# Side-chain swaps in a minibinder against cofilin

Target, cofilin from Ajellomycetaceae: MSFGPYVQHFVDDLESVADRMRVSLLALGLRSANLKYIIFKISDDKKEIVVEESSKDTDYETFRTKLIEAKDSNGKPAPRYALYDGEFDLGSEGIRKKIIFISWVPSETPTFSSMIYATTRETLKNALNPHVSIHADDTDELEWKTLKEASVKK

Starting binder, 66 residues: SVKDKLQRMLDQFESGEIDIYELYEMLKKELKRLQKMYPPDSKYVKVFEELTAMAKEIIEEMEANQ

The two are predicted to dock like this:
């Protein structure tokens, strides 16, 4: 049966298993507040999901810029997934923490790439088990206010 | 095989059968075994060095945040 959504469709070798272990370790790091965000991409050969970056940097605009500036091999905007440790101060109600899954697929993404990211998205999201999901194709949808509205209203 | 051992560790970790401390010890033990069998630049040694270091860093950060 399935070993994980994105690994099932690719060659089953040592590096593929190692990639899955890396994802699981980094997801634990984020849930344990060791990391603030993780950015994933689908490899150029379309065979696997790999971690592009993980970070403790708490500056949301740094993270958002990294998603928006992501490029394909032709220098065009390219899609990414991310997992973000959202922390929202609600004043007297305290701090609300939400693990946010982001699917960034800019509107100019070529059809084949857009389709691969769309079909892989739900399986990766379910494996990561986030509190909140955001699907964005425009930079305005990645503003902090958008994350807060999606996270706090629940 | 080395791959099969890593796959079993992954399955146990993802199912919750083992925790991060247990996984770290298992990775460290296998790394020591591989270091006796293979050169330092082999893919087996490099993969397990990386994974062991990642697990260690997560543990260290968890303990520092307590």
């Amino acid at each position: 049966m399935s070993f994980g959504p994105y690994v099932q469709h690719f060659v089953d070798d040592l590096e593929s298993v190692a990639d899955r272990m890396r994802v699981s370790l980094l997801a634990l790091g984020l849930r344990s507040a060791n990391l603030k965000y993780i950015i994933f991409k689908i490899s150029d050969d379309k065979k696997e999901i790999v971690v592009e970056e993980s970070s403790k940097d708490t500056d949301y605009e740094t993270f958002r810029t990294k998603l928006i500036e992501a490029k394909d091999s032709n220098g065009k905007p390219a899609p990414r997934y991310a997992l973000y440790d959202g922390e929202f101060d609600l004043g007297s109600e305290g701090i609300r923490k939400k693990i946010i899954f982001i699917s960034w697929v800019p509107s100019e993404t070529p059809t084949f790439s857009s389709m691969i990211y769309a079909t892989t998205r739900e399986t990766l999201k379910n494996a990561l088990n986030p509190h909140v999901s955001i699907h964005a194709d425009d930079t305005d949808e990645l503003e902090w206010k958008t994350l807060k509205e999606a996270s706090v209203k629940k | 095989s080395v791959k099969d051992k890593l796959q079993r560790m992954l399955d146990q970790f993802e199912s919750g059968e083992i925790d991060i401390y247990e996984l770290y010890e298992m990775l460290k033990k296998e790394l020591k075994r591989l270091q006796k069998m293979y050169p330092p630049d082999s893919k087996y040694v490099k993969v397990f060095e990386e994974l062991t270091a990642m697990a260690k860093e997560i543990i260290e950060e968890m303990e520092a945040n307590q």

The binder's three helices meet a mostly helical stretch of the target. Target L14, V17, A18, M21, L25 and L28 form a nonpolar strip, bordered by R20, R22 and S24, with loop residues D12 and D13 at one end and N34 and K56 at the other. All structures and binding effects here are computed, and none is measured.

Each design is compared with the reference, the best design so far. Swaps are always in the binder.

## I58→E

What happens when an acid replaces I58 in helix 3?

Prediction: Computed binding holds steady, and the reference stays. E58 loses target L25 but keeps L28 and adds hydrogen bonds to S32 and N34, which may offset the lost nonpolar contact.

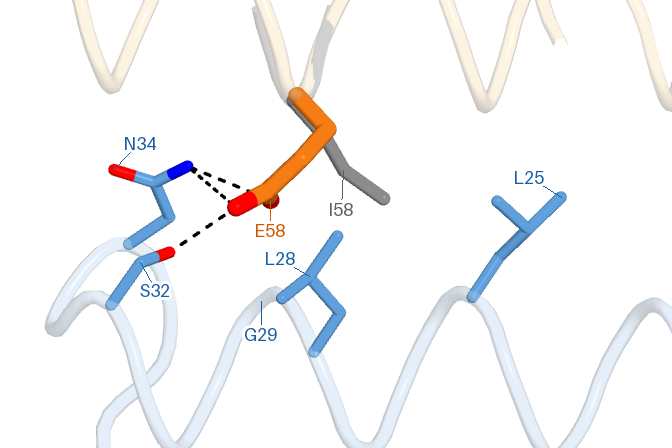
I58→E near target L25, L28, S32 and N34, with the old side chain gray, the new one orange and target residues blue. Each close-up shows one of several predicted models, with close polar atoms joined by dashes; only those that persist from model to model count as bonds in the text.

## M62→I

How does a branched side chain do near the end of helix 3?

Prediction: Computed binding goes up, making this the reference. M62 only grazes target S32 and N34, whereas I62 rests against S32. Binder I58 gains target G29 but loses its backbone hydrogen bond to N34, so the benefit may come from a local resettling.

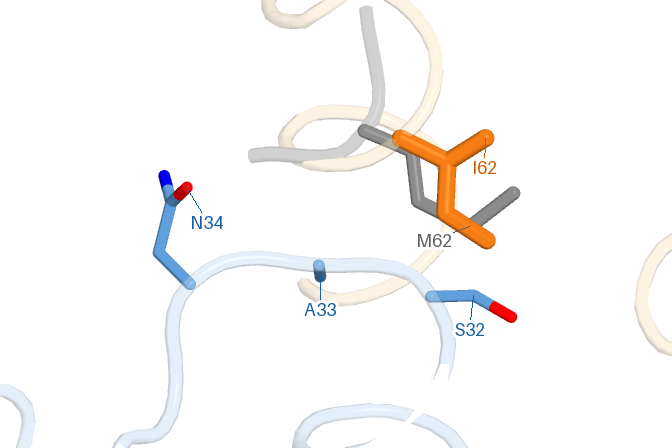
M62→I beside target S32, A33 and N34.

## M54→L

And leucine in the middle of that helix?

Prediction: Up goes computed binding, and the swap is kept. Both side chains touch target R22, L25 and L26. Leucine, being less flexible, may seat the helix better: binder A55, I62 and N65 gain target L25, L28 and A33 respectively, though I58 loses L25.

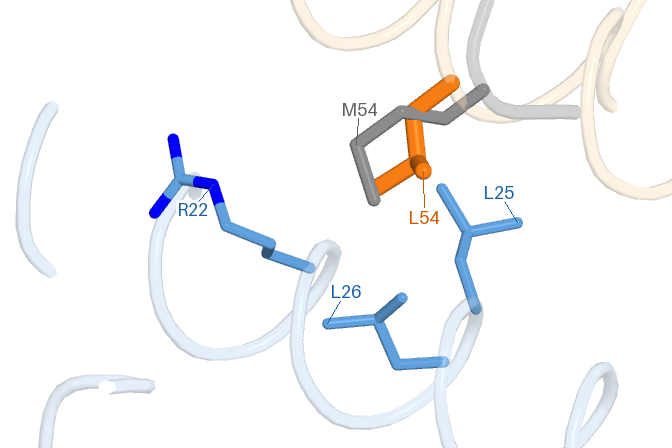
M54→L against target R22, L25 and L26.

## K32→E, M37→Q, A53→P

What follows from two swaps in helix 2 and one in helix 3?

Prediction: Computed binding goes down sharply, so none is kept. These positions make no lasting target contact before or after, yet binder A55, I62 and N65 lose theirs. Proline disrupting helix 3 is a plausible cause, though it is not tested alone.

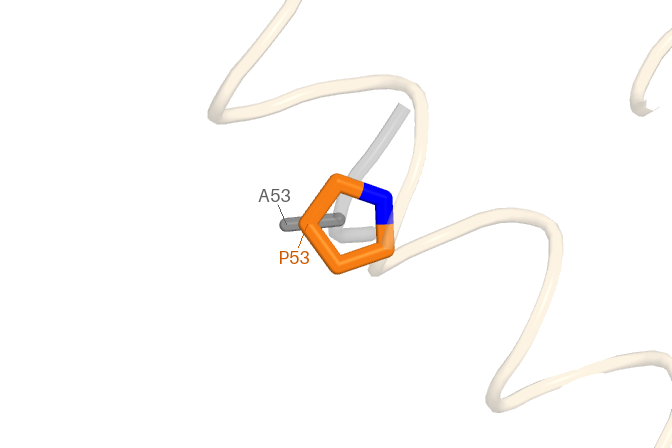
A53→P, with no target residue close enough to draw.

## K3→R, I58→V, E61→D

What if K3 in helix 1 grows while two helix 3 residues shrink?

Prediction: The trio is dropped, as computed binding goes far down. R3 keeps the lysine's contacts and D61 still pairs with target K56. V58 loses target G29 and binder I62 loses L28, suggesting looser packing, but no single swap can be blamed.

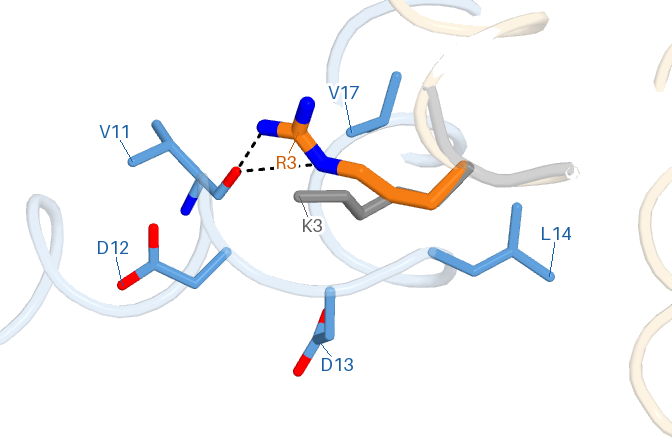
K3→R near target D12, D13, L14 and V17.

## I20→V

Does one carbon fewer matter at this helix 2 position?

Prediction: Computed binding barely moves, and I20 stays. Valine reaches target L28 as isoleucine does, so the extra carbon seems dispensable.

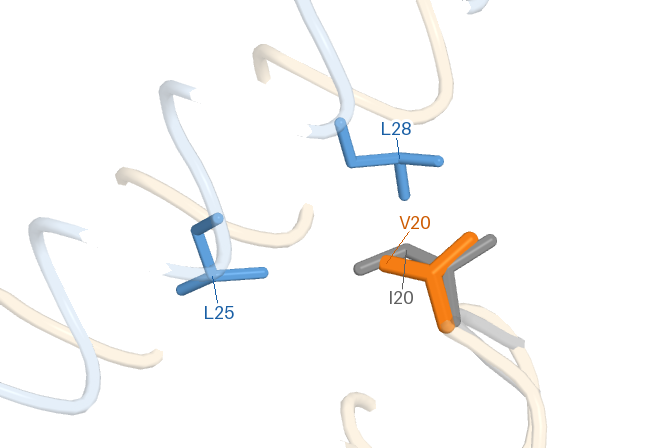
I20→V beside target L25 and L28.

## L6→Q, Y44→E, L51→Q

How do polar side chains in helices 1 and 3 fare opposite the strip?

Prediction: Computed binding goes down steeply, leaving the reference in place. Q6 loses target A18 and M21, E44 hardly reaches the L14 that tyrosine covers, and Q51 loses A18. Together they probably leave greasy target surface poorly covered.

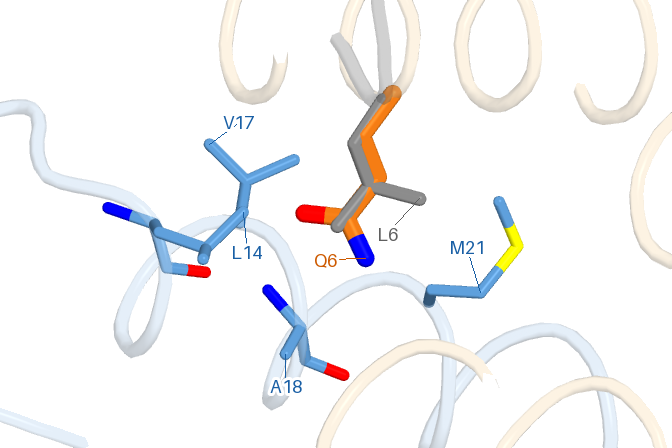
L6→Q facing target L14, V17, A18 and M21.

## K3→R

What does this arginine do alone?

Prediction: Computed binding stays level, so K3 remains. R3 keeps target D13, L14 and V17 and adds a salt bridge to D12. Exposed charge pairs compete with water, which may explain the lack of gain.

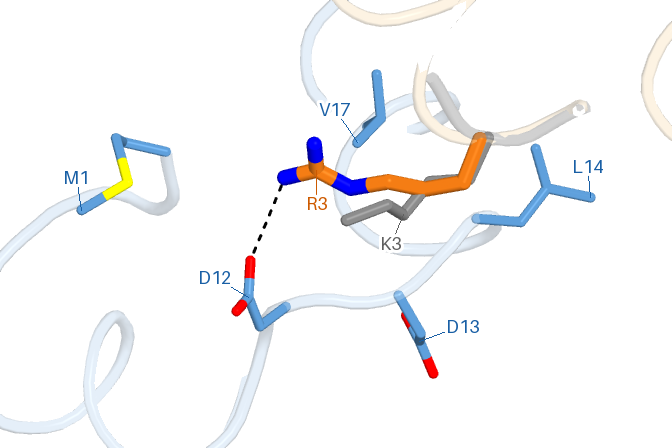
K3→R near target D12, D13, L14 and V17.

## E61→Q

What comes of exchanging this helix 3 acid for its amide?

Prediction: Computed binding goes a long way down, and the swap is discarded. E61 forms a salt bridge with target K56, while neutral Q61 merely brushes A33, N34 and L35. Binder I62 and N65 also lose contacts, suggesting that the bridge anchors the helix end.

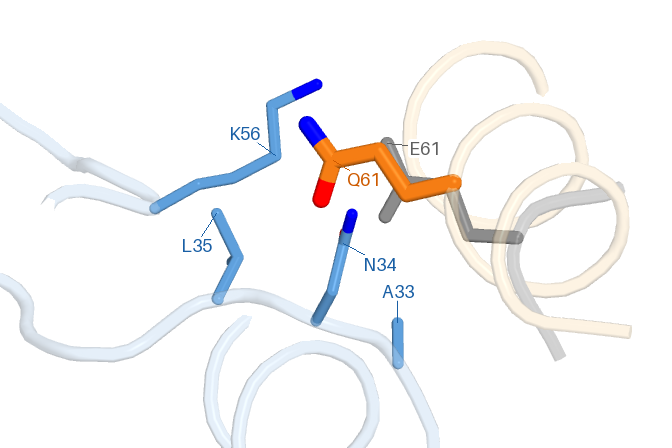
E61→Q near target A33, N34, L35 and K56.

## I62→M

What if methionine returns to position 62?

Prediction: There is no real change in computed binding, and I62 stays. Both residues touch target L28 and S32. Isoleucine's earlier advantage may depend on its surroundings, which now include binder L54.

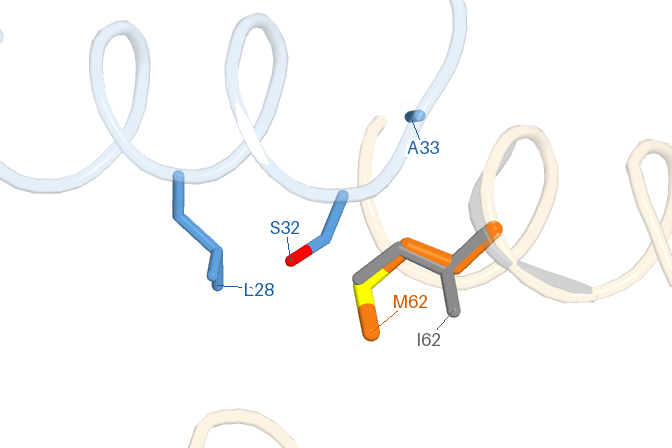
I62→M beside target L28, S32 and A33.

## L23→I

Can an isomer stand in for L23 in helix 2?

Prediction: Computed binding goes down, so L23 is retained. Either residue touches target M21, but binder I58 and I62 now lose L28. Branching nearer the backbone may shift how the helices sit.

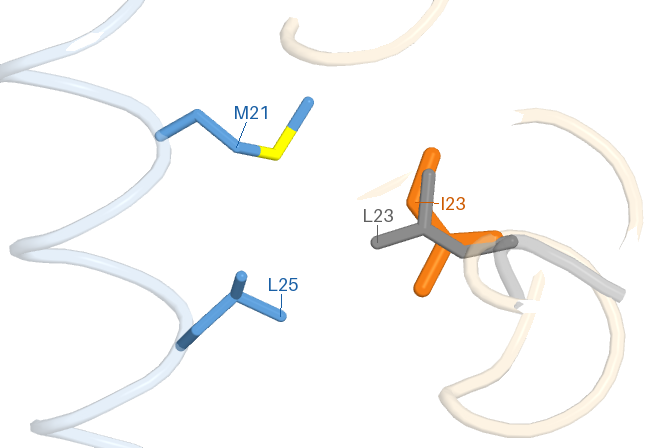
L23→I beside target M21 and L25.

## E50→D

What does shortening this helix 3 acid do?

Prediction: Computed binding is about the same, and the reference stands. E50 forms a salt bridge with target R22, which D50 scarcely reaches, so that pair appears to contribute little.

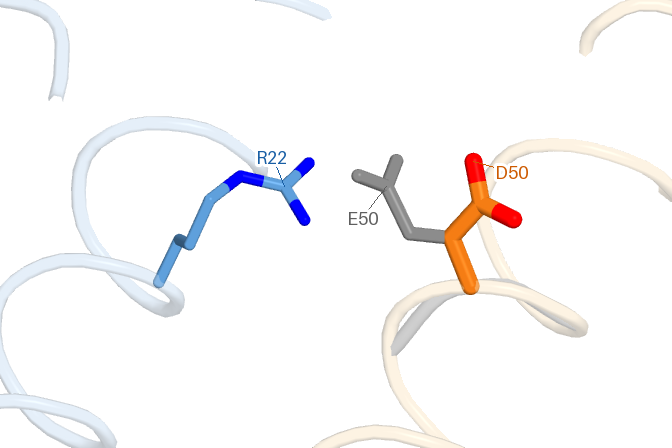
E50→D beside target R22.

## K3→Y, I58→P, N65→Q

How does tyrosine in helix 1 combine with proline and glutamine in helix 3?

Prediction: Computed binding goes down heavily, and all are dropped. Y3 loses target L14, P58 loses G29 and Q65 loses A33. Proline lacks the backbone NH a helix relies on and may distort it, but the swaps are not separated.

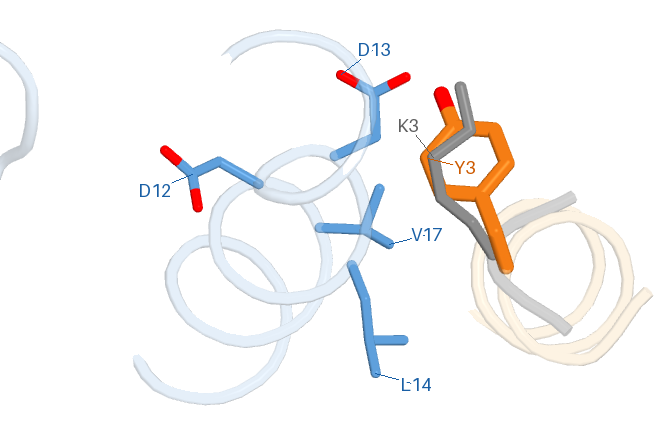
K3→Y near target D12, D13, L14 and V17.

## E61→Y

How does an aromatic ring do at position 61?

Prediction: E61 stays, because computed binding goes far down. Y61 lies against target N34 but gives up the salt bridge to K56. As with glutamine, the missing negative charge is the likely reason.

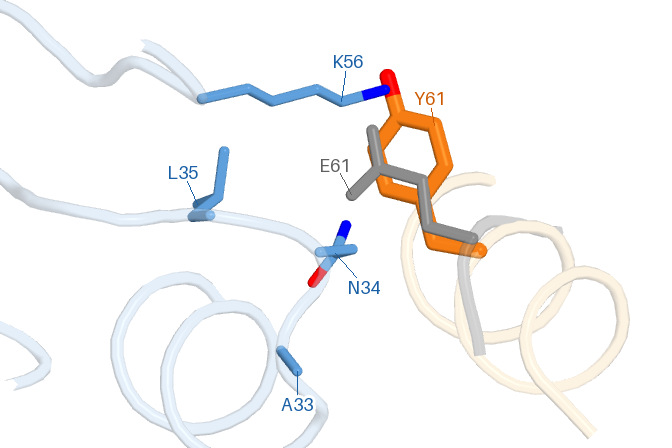
E61→Y near target N34 and K56.

## F13→R

What if arginine replaces the ring in helix 1?

Prediction: Computed binding goes down, and F13 is kept. The ring covers target S24, L25 and L28, while R13 only skims L28, and binder E14 loses its hydrogen bond to S24. A charged group probably suits this leucine patch poorly.

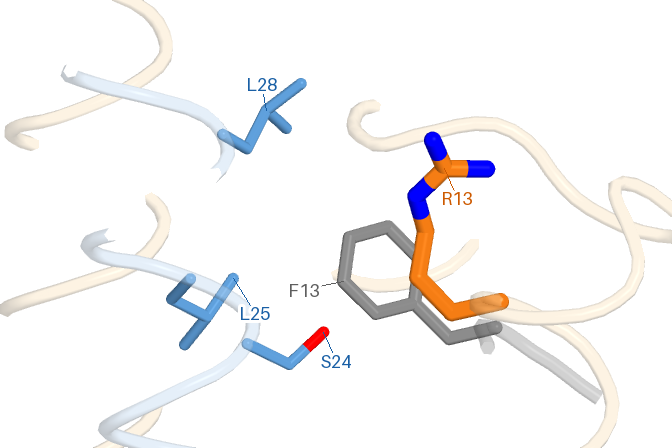
F13→R facing target S24, L25 and L28.

## Q7→E, K43→P, I58→L

What results from a helix 1 acid alongside proline and leucine in helix 3?

Prediction: The set is not kept, since computed binding goes down. E7 adds a salt bridge to target R20, P43 loses the lysine's contact with E15, and L58 trades G29 for L25. The new bridge seems not to cover the other changes' cost.

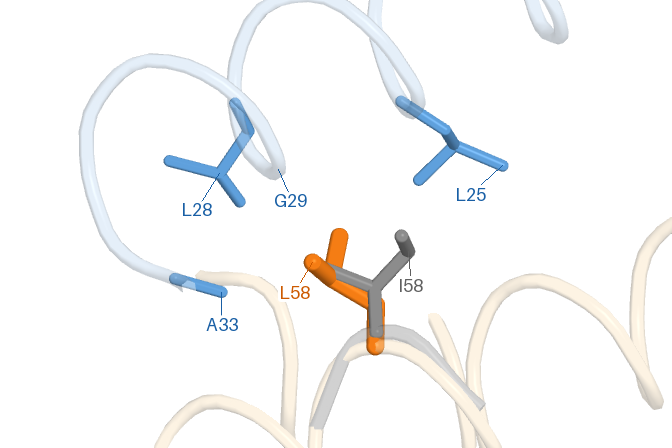
I58→L near target L25, L28 and G29.

## L10→S, E50→D, I58→F

What about a small polar residue in helix 1, with a shorter acid and a ring in helix 3?

Prediction: Computed binding goes down, and the reference holds. S10 nearly loses target R20 and M21, D50 loses the R22 bridge, and F58 exchanges L28 for L25 and L26. E50→D is neutral alone, so suspicion falls on the other two.

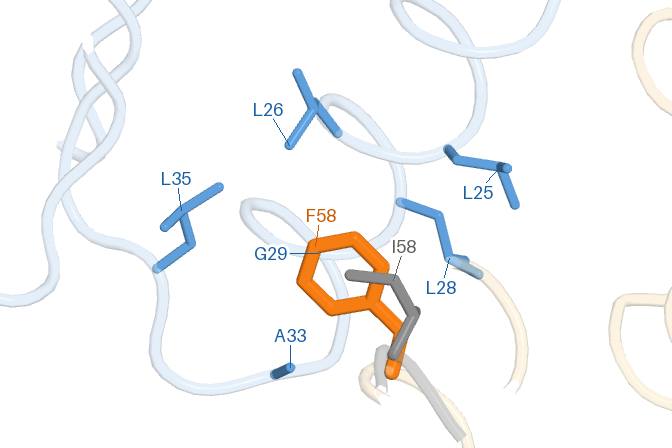
I58→F near target L25, L26, L28 and G29.

## K3→R, M9→R, E61→D

How do two helix 1 arginines work with aspartate at 61?

Prediction: Computed binding goes up, and all three join the reference. R3 keeps the lysine's contacts, R9 grazes target M21 as methionine does, and D61 preserves the K56 bridge. Binder L27 gains M21, but the contacts offer no clear explanation. The rise hints that I58→V was the liability in the earlier trio containing R3 and D61.

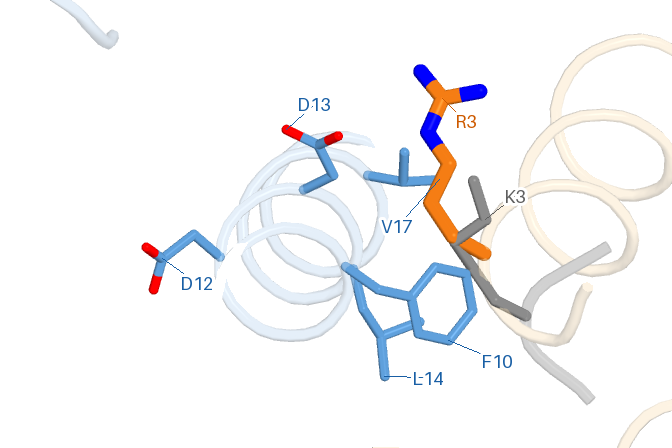
K3→R near target D12, D13, L14 and V17.

## E14→N, K29→A, K32→A

What happens with an amide in helix 1 and two alanines in helix 2?

Prediction: Computed binding goes up, giving a new reference. N14 keeps the hydrogen bond to target S24 but loses the R20 salt bridge. Binder Q7 now hydrogen-bonds to R20 and R3 to the D12 backbone, though R3 also nears the like-charged R20. Positions 29 and 32 make no lasting target contact, and alanine may stabilize their helix. Credit belongs to the set.

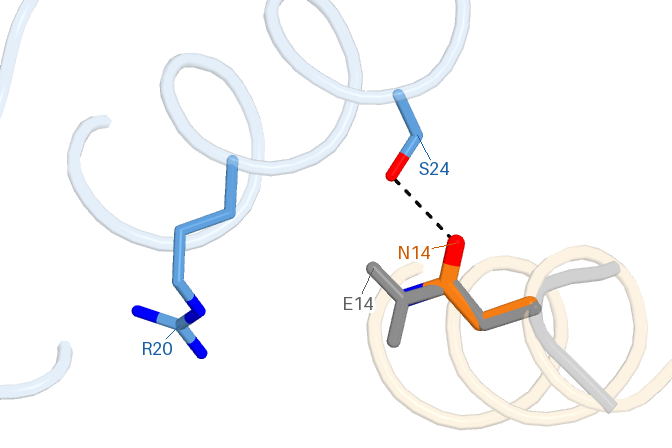
E14→N beside target R20 and S24.

## What the predictions favor against this cofilin

The best design overall carries K3→R, M9→R, E14→N, K29→A, K32→A, M54→L, E61→D and M62→I. Its computed binding is far above the start's, and its interface is modelled with confidence.

Final binder: SVRDKLQRRLDQFNSGEIDIYELYEMLKAELARLQKMYPPDSKYVKVFEELTALAKEIIEDIEANQ

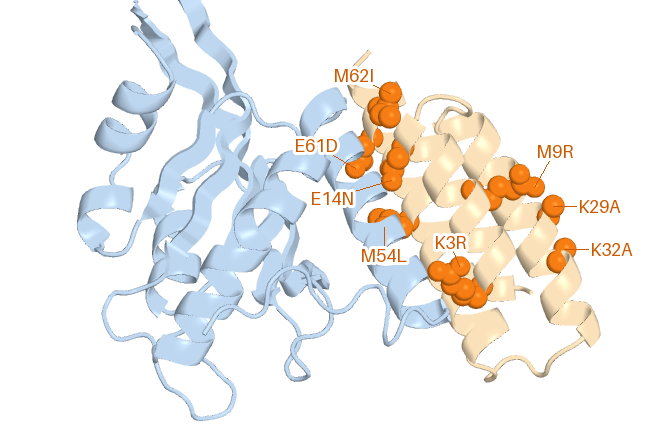
The final complex, with the target pale blue, the binder pale orange and side chains that differ from the start as orange spheres.

The predictions favor nonpolar cover along the target's strip: binder L6, L10, Y44 and L51 over the stretch from L14 to M21, and F13 and L54 around L25. Leucine is preferred to isoleucine at binder position 23 and to methionine at 54. Near target L28 there is some latitude, with I or V at 20, I or M at 62, and I or, in the starting design, E at 58.

At the rim, the predictions favor an acid at binder position 61 to pair with target K56, whereas bridges to D12, R20 and R22 look optional. They argue against neutralizing position 61, putting arginine at 13, making several strip-facing residues polar at once, and placing proline in helix 3, although proline appears only alongside other swaps.